# Designing a minibinder against an alcohol dehydrogenase-like domain

The target was an alcohol dehydrogenase-like N-terminal domain-containing protein from sordariomyceta.

Target sequence: MSTQRNHDGLVLVGARVPYEVRKFPTVSPTGDEIRVNVKWTASTPLDLHQADGGLLVEYPMRTGSTGAGIVVEVGPDVKHFKIGDRVFGFAHQKPEWKTHQEYATAPEWVFGKVR

Starting binder sequence: NEMWDKVKESLRDLVRKIKESSTLSPEEAGRELIELLVMRFENLVFVHGASPEESEEFIDFMVDLMREYGFDASELERRLREVKRRQ

Here is the predicted structure of the unmutated complex.
């Protein structure tokens, strides 16, 4: 019997309200996706705009537009990364890509290597 | 190629959302957009191996897209050309 893996992530449920912590499925990468164990995030101007309701908001939403971490899984079509790579990413489109969560999963073109 | 098409569609969605959903001044929204586009372009060129021809196509695409939504793209073009010179 397989057990669905979940992880913590930050959620904004509206403008100018405190962040909430919620559990989300830890998705498995398919195709050209990688899964990253997020170790660092930065507070960015975009993150502040989302908290204030000014830019790229669709509440309730997962947050974190930039982040860095370690690749822990790769999909079968991945060409540029391997497990163990240190990566940095810019996530703006899908909830699973966001960096204010323990694991981010996105197509490999979202990420670049950290030196 | 298929990856480049995915990137272009993602960028169209980004610019549209910034234009349609921003409460920032047009000038501030444009500055944020430029930073996001430049970071994506650097990644395409230096990590994902865009050729000189592909990088030129992406510059044209990004500049045209930004202008399509009414943003001033002159600073974007300057920044993207600077990145390309490092290619």

Every structure and outcome here came from computational prediction, and none was measured.

## Binder side chains facing the target's W109 and L55

Trial 1 changed S10->N and R40->V, and the variant was predicted to bind worse than the starting design. S10, in the binder's helix 1, had hydrogen-bonded to the target's H92 and Q93 and rested against its W109. R40, in helix 2, had also lain against W109 and hydrogen-bonded to the target backbone at F90, W109 and V110. Valine has no side-chain donors to replace those bonds, a plausible cost, but the variant could not be placed reliably and the two effects were not separated.

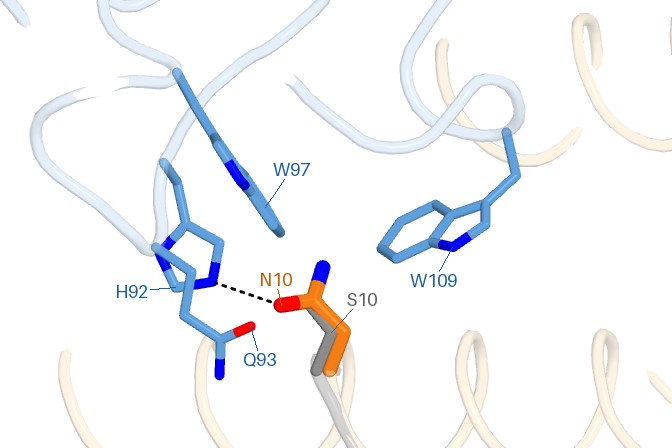
S10->N near the target's H92, Q93, W97 and W109, with the old side chain gray, the new one orange and target residues blue. In every panel, a dashed line is a polar contact in that particular model; the text counts only contacts that most of the models share.

Trial 2, M3->Y with K6->A, left predicted binding about the same. Tyrosine lay against the target's W109 as methionine had, while alanine gave up the salt bridge from K6 to the target's D32 and only grazed W109. Several contacts elsewhere were traded. The salt bridge appeared dispensable in this pairing, and the starting design remained the running best.

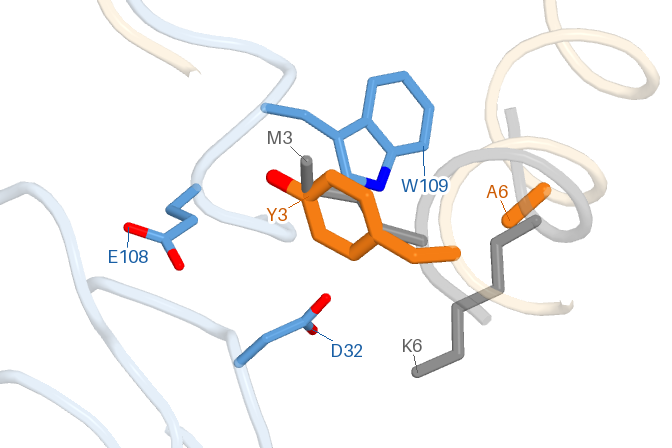
M3->Y and K6->A beside the target's D32, E108 and W109.

With M3->F and I18->L, trial 3 was less likely to bind, by the model. In helix 1, M3 had touched the target's W109, and I18 its L55 and L56. Both replacements kept a nonpolar side chain against a nonpolar partner. With no dependable structure for the variant, the contacts did not explain the decline.

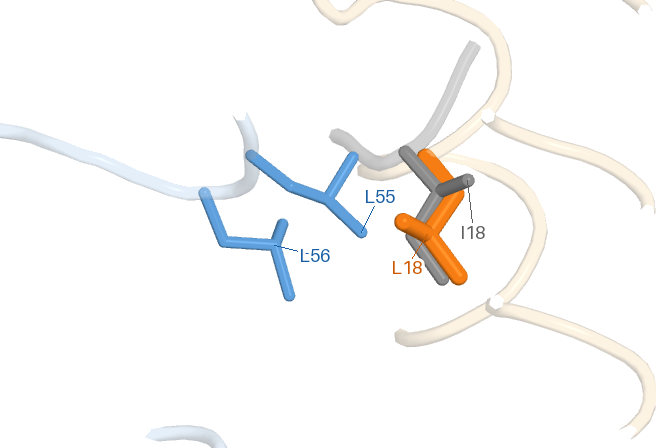
I18->L beside the target's L55 and L56.

## Helix 2 near the target's H49 and G112

Trial 4 made the single change E28->L, with no clear effect on predicted binding. The glutamate, in helix 2, had only brushed the target's H49, and leucine found no consistent partner. A nonpolar side chain probably offered little where it had no surface to cover. The change was not kept.

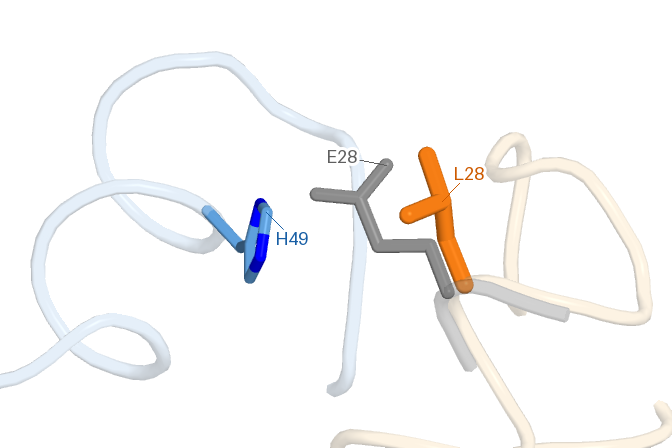
E28->L near the target's H49.

Trial 5 combined E28->I with N43->T, and the model again rated binding about the same. Isoleucine skimmed the target's H49 much as glutamate had. Threonine lost the faint contact that N43 had made with the target stretch from W109 to G112. Both positions seemed peripheral in this pose, and the running best stayed as it was.

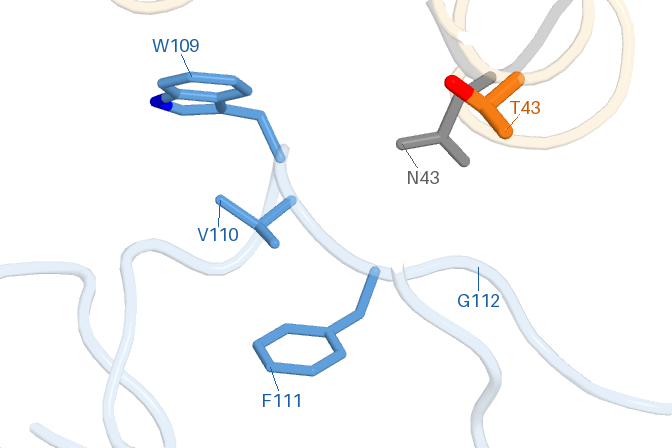
N43->T near the target's W109, V110, F111 and G112.

## Polar and nonpolar contacts along both helices

In trial 6, M3->Y and S10->I gave a variant predicted to bind worse, and its position on the target was uncertain. Isoleucine could not reproduce the serine's side-chain hydrogen bonds to the target's H92 and Q93. Since Y3 had been tolerated in trial 2, the loss of a polar group at position 10 was the likelier cause.

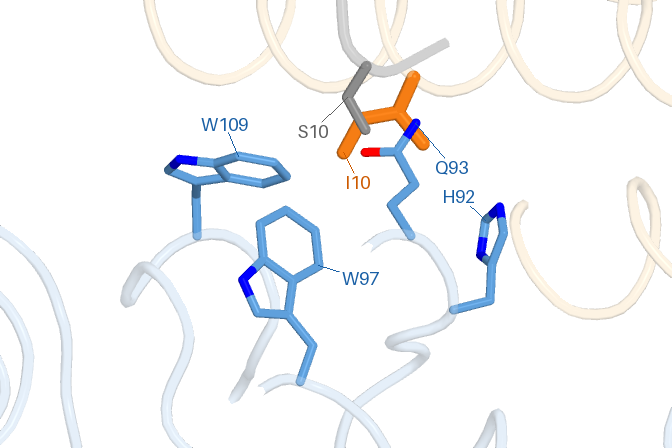
S10->I among the target's H92, Q93, W97 and W109.

Trial 7 introduced M3->K and L14->N and was far less likely to bind, by the model. M3 had rested on the target's W109, and L14 against its L56 and H92. Putting a charge and a small amide in their places presumably weakened the nonpolar face of helix 1. No reliable complex emerged to show which mattered more.

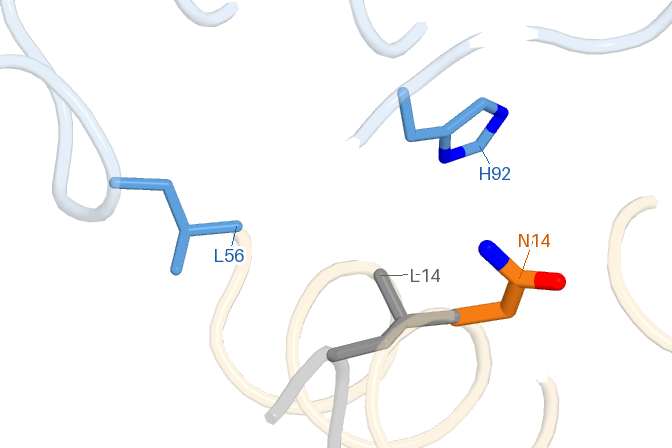
L14->N beside the target's L56 and H92.

K6->L and R40->Q, in trial 8, were together predicted to make binding worse and left the binder without a settled position. Leucine could not form the salt bridge to the target's D32, but trial 2 had lost that without evident harm. Suspicion therefore fell on position 40. Glutamine is polar, yet shorter than arginine and uncharged, so it probably could not satisfy the same cluster of target backbone carbonyls.

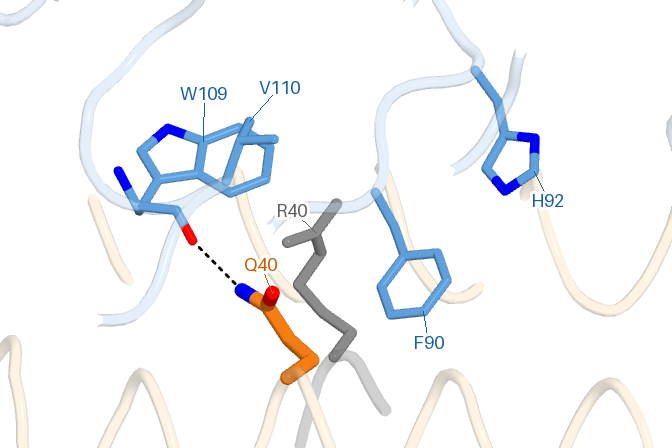
R40->Q near the target's F90, H92, W109 and V110.

Trial 9 paired R40->V with N43->M, and this variant too was predicted to bind worse. Methionine replaced an asparagine that had only skirted the target near G112, while valine again removed the arginine's hydrogen bonds. The structure was too uncertain to interpret. Still, every variant lacking R40 had declined, which suggested an anchoring role, although it was never changed alone.

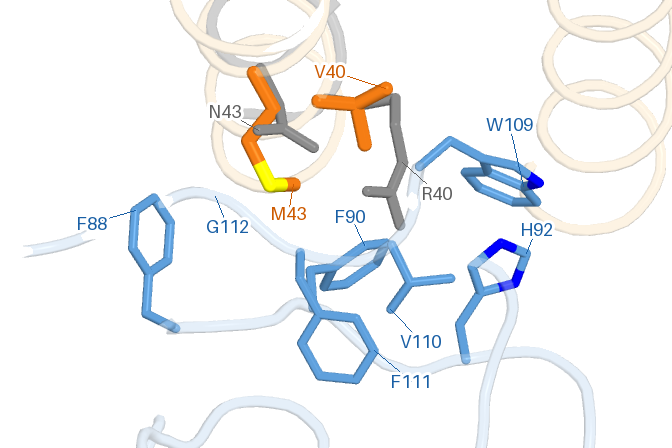
N43->M and R40->V near the target's F88, F90, H92 and W109 through G112.

After E28->W and E32->K in trial 10, the model judged binding less likely and found no convincing placement. The binder's E32 had lain against the target's H49 and L55, with E28 at the fringe of H49. Added bulk or the reversed charge may have disturbed this patch, but the two could not be told apart.

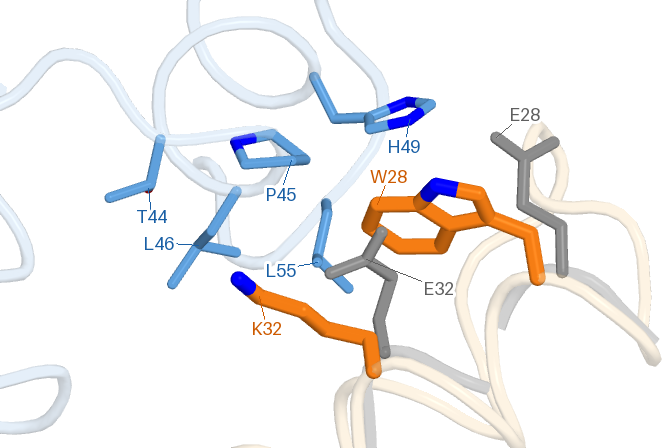
E32->K and E28->W near the target's T44, P45, L46, H49 and L55.

## Helix 1 along the target's H92, Q93 and L56

Trial 11 changed N1->S and S10->N, and the variant was predicted to bind better. Position 1 made no lasting contact with the target before or after. N10 kept the serine's hydrogen bond to the target's Q93 and its contact with W109, and now bonded to the backbone of H92. The longer amide, both donor and acceptor, plausibly suited these polar partners, though it was not tested alone.

Elsewhere, the binder's D13 and S21 gained hydrogen bonds to the target's H92 and H49, respectively, and L14 moved from the target's L56 to F90. The K6 salt bridge and the contact of I18 with the target's L55 disappeared. In hindsight, R40->V looked the likelier liability in trial 1. Both changes were carried into the new running best.

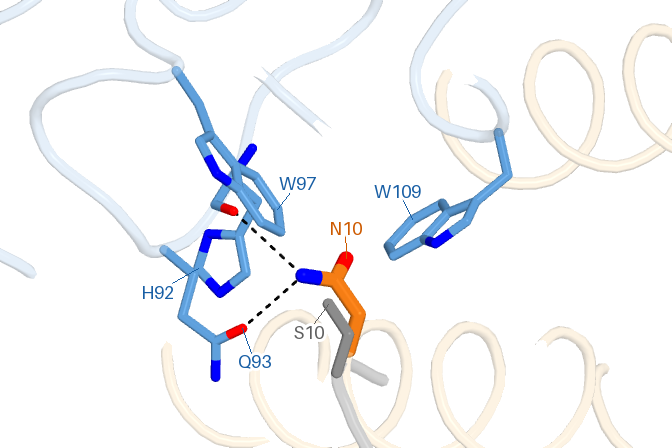
S10->N among the target's H92, Q93, W97 and W109.

Trial 12 applied K6->F and N10->A, and was predicted to bind far worse than the running best. K6 had by then only grazed the target's W109, whereas N10 had been hydrogen-bonded to H92 and Q93. Alanine could not maintain those side-chain bonds, echoing trial 6. The binder had no dependable placement, so a penalty from the bulky phenylalanine could not be excluded.

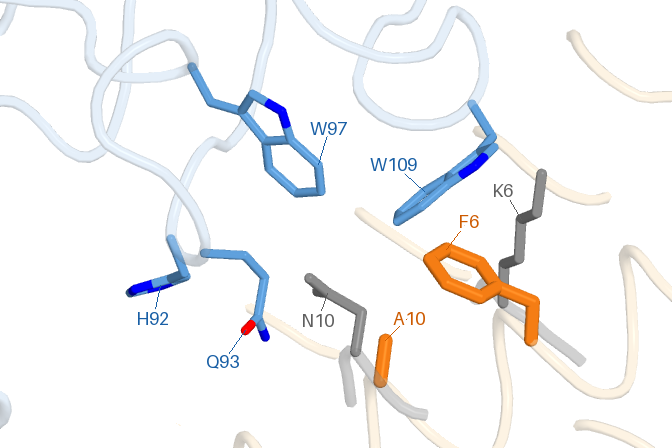
N10->A and K6->F near the target's H92, Q93, W97 and W109.

The lone change in trial 13, K17->I, made binding far less likely, by the model, and left the complex poorly defined. K17, in helix 1, had leaned on the target's L56. Lysine can offer a flexible hydrocarbon chain while keeping its charge in water, which the short, branched isoleucine perhaps could not imitate. That contact alone did not explain so large a decline.

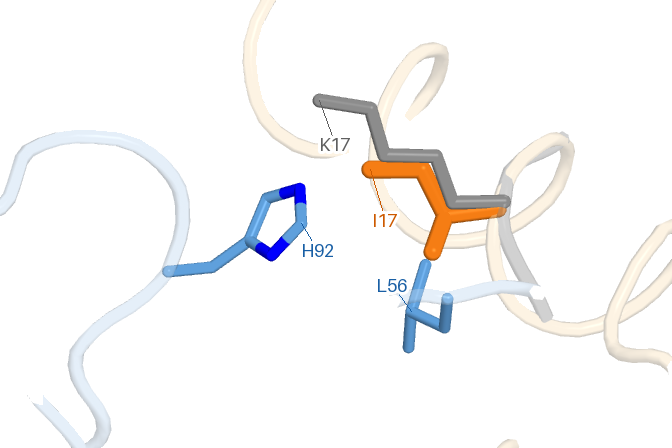
K17->I near the target's L56 and H92, with the variant laid onto the earlier design's pose.

## The binder's loops and neighboring helix positions

Trial 14, T23->N with E32->F, was predicted to bind worse. T23, in the loop after helix 1, had touched and hydrogen-bonded to the target's H49. Asparagine bonded instead to the target's D52 and the backbone of L48. Phenylalanine kept the glutamate's contact with the target's P45 and added T44, and the binder's M39 reached the target's F90. These gains did not bring a better prediction, perhaps because the hold on H49 had loosened.

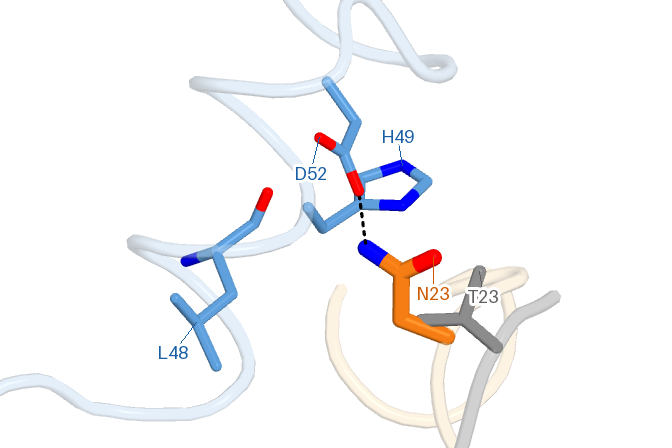
T23->N near the target's L48, H49 and D52, with the old binder laid onto the new pose.

For trial 15, V47->N and H48->K, the model again predicted worse binding. At the end of helix 2, V47 had touched the target's F81 and made a backbone hydrogen bond to H80. The binder's H48 had nestled among the target's H80, F81, E108 and W109, bonding to the backbone of E108 and F111. In the variant, N47 moved to the target's G112 and K113, and K48 bonded to the backbone of W109 and F111.

The whole binder shifted, parting its V7 from the target's W109 and its L14 from F90. The compact valine and flat histidine ring apparently fitted this aromatic corner better than the new pair.

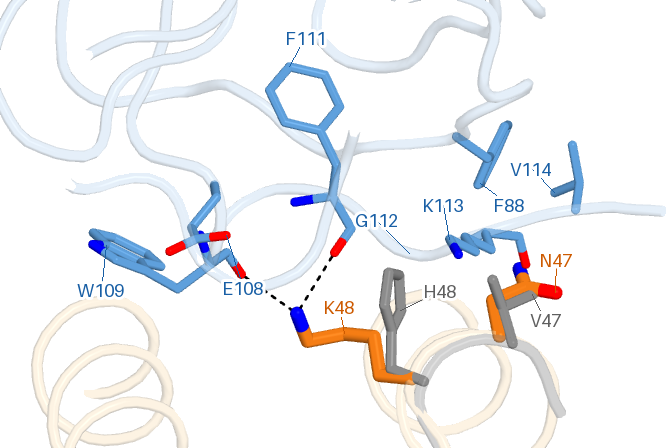
H48->K and V47->N near the target's F88, E108, W109 and F111 through V114, with the old binder laid onto the new pose.

Trial 16 changed L24->F and N43->R, and binding was predicted to be far worse. The loop residue L24 had rested on the target's H49, and N43 against its G112. Both replacements were larger, so crowding was a reasonable guess, but no trustworthy structure was available to locate it.

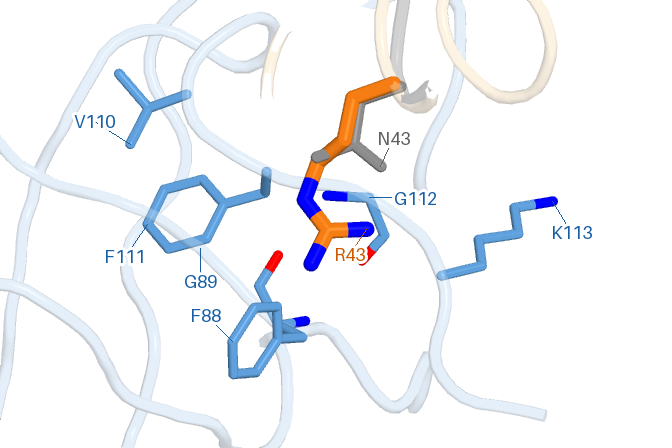
N43->R near the target's F88, G89 and V110 through K113, with the variant laid onto the earlier design's pose.

N10->F and E20->D made the trial 17 variant far less likely to bind, by the model, which could not place it reliably. E20, late in helix 1, had only brushed the target's L55, and aspartate kept its charge. Phenylalanine put a large ring where N10 had hydrogen-bonded to the target's H92 and Q93. As with isoleucine and alanine, the loss of polarity at position 10 was the more probable cause.

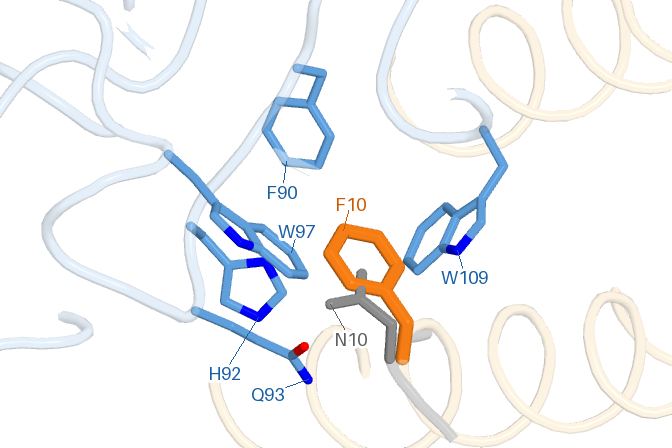
N10->F among the target's F90, H92, Q93, W97 and W109.

## The nonpolar surfaces at the target's F90 and L55

Trial 18 brought in L24->M and M39->F, and the variant was predicted to bind better. Methionine preserved the leucine's contact with the target's H49. In helix 2, M39 had touched the target's F88, whereas F39 spread across F88, G89 and F90. Glycine's lack of a side chain may have left room for a ring between the two aromatic residues, although neither change was tested separately.

The binder's I18 also reached the target's L46, and S21 exchanged its hydrogen bond to the target's H49 for one to the backbone of G54. This variant became the running best.

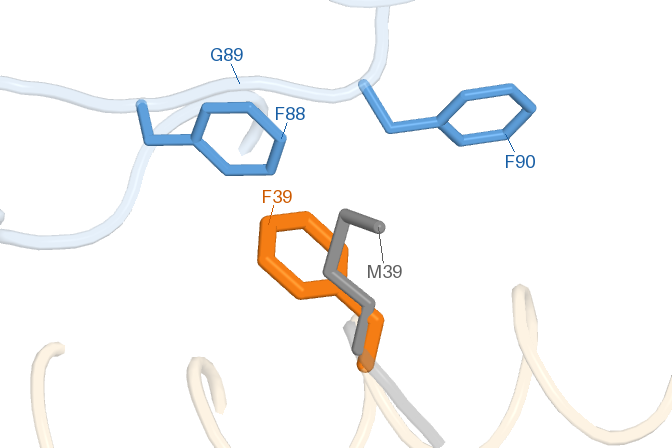
M39->F beside the target's F88, G89 and F90.

Trial 19 made only the change I18->L, and the model found binding more likely. Isoleucine had touched the target's L46, and leucine met L55 instead. Leucine branches farther from the backbone and generally favors helices, either of which may have helped. The same change had been part of the decline in trial 3, so its effect there was probably outweighed by M3->F or altered by the different background. This time it was kept.

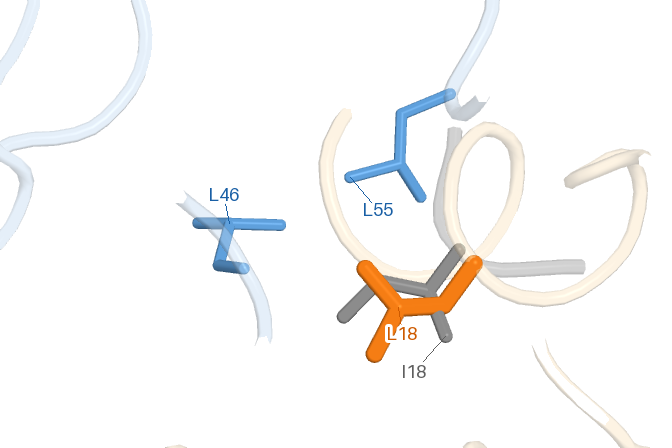
I18->L near the target's L46 and L55.

## What the target asked of a binder

The overall best design came from trial 19 and carried N1->S, S10->N, I18->L, L24->M and M39->F. It was predicted to bind far better than the starting design, with a confidently modelled interface.

Final binder sequence: SEMWDKVKENLRDLVRKLKESSTMSPEEAGRELIELLVFRFENLVFVHGASPEESEEFIDFMVDLMREYGFDASELERRLREVKRRQ

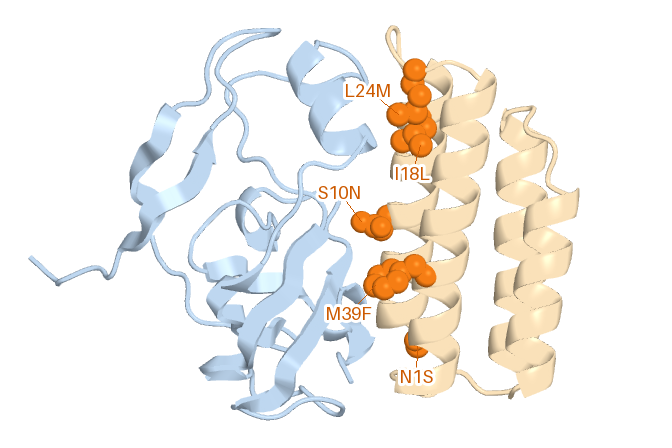
The whole final complex, with the target pale blue, the binder pale orange and the side chains that differ from the start as orange spheres.

The predictions favored hydrogen-bonding side chains at central positions: arginine at binder position 40 for the target backbone at F90, W109 and V110, and a small polar residue at 10, asparagine in the best design, beside the target's Q93. The binder's D13 bonded to the target's H92, and its T23 and E28 to H49.

Around these, the predictions favored close-fitting nonpolar groups. The binder's M3 and V7 covered the target's W109, its L14, L36 and F39 met F90, and its L18 and M24 met L55 and H49, respectively. The binder's V47 and H48 suited the corner at the target's F81.

The clearest change to avoid was K17->I, the only one that lowered predicted binding on its own. Evidence from paired changes also argued against replacing R40, making position 10 nonpolar, making 3 and 14 polar together, or combining F24 with R43. The K6 salt bridge appeared expendable, and leucine or isoleucine at position 28 offered no predicted gain.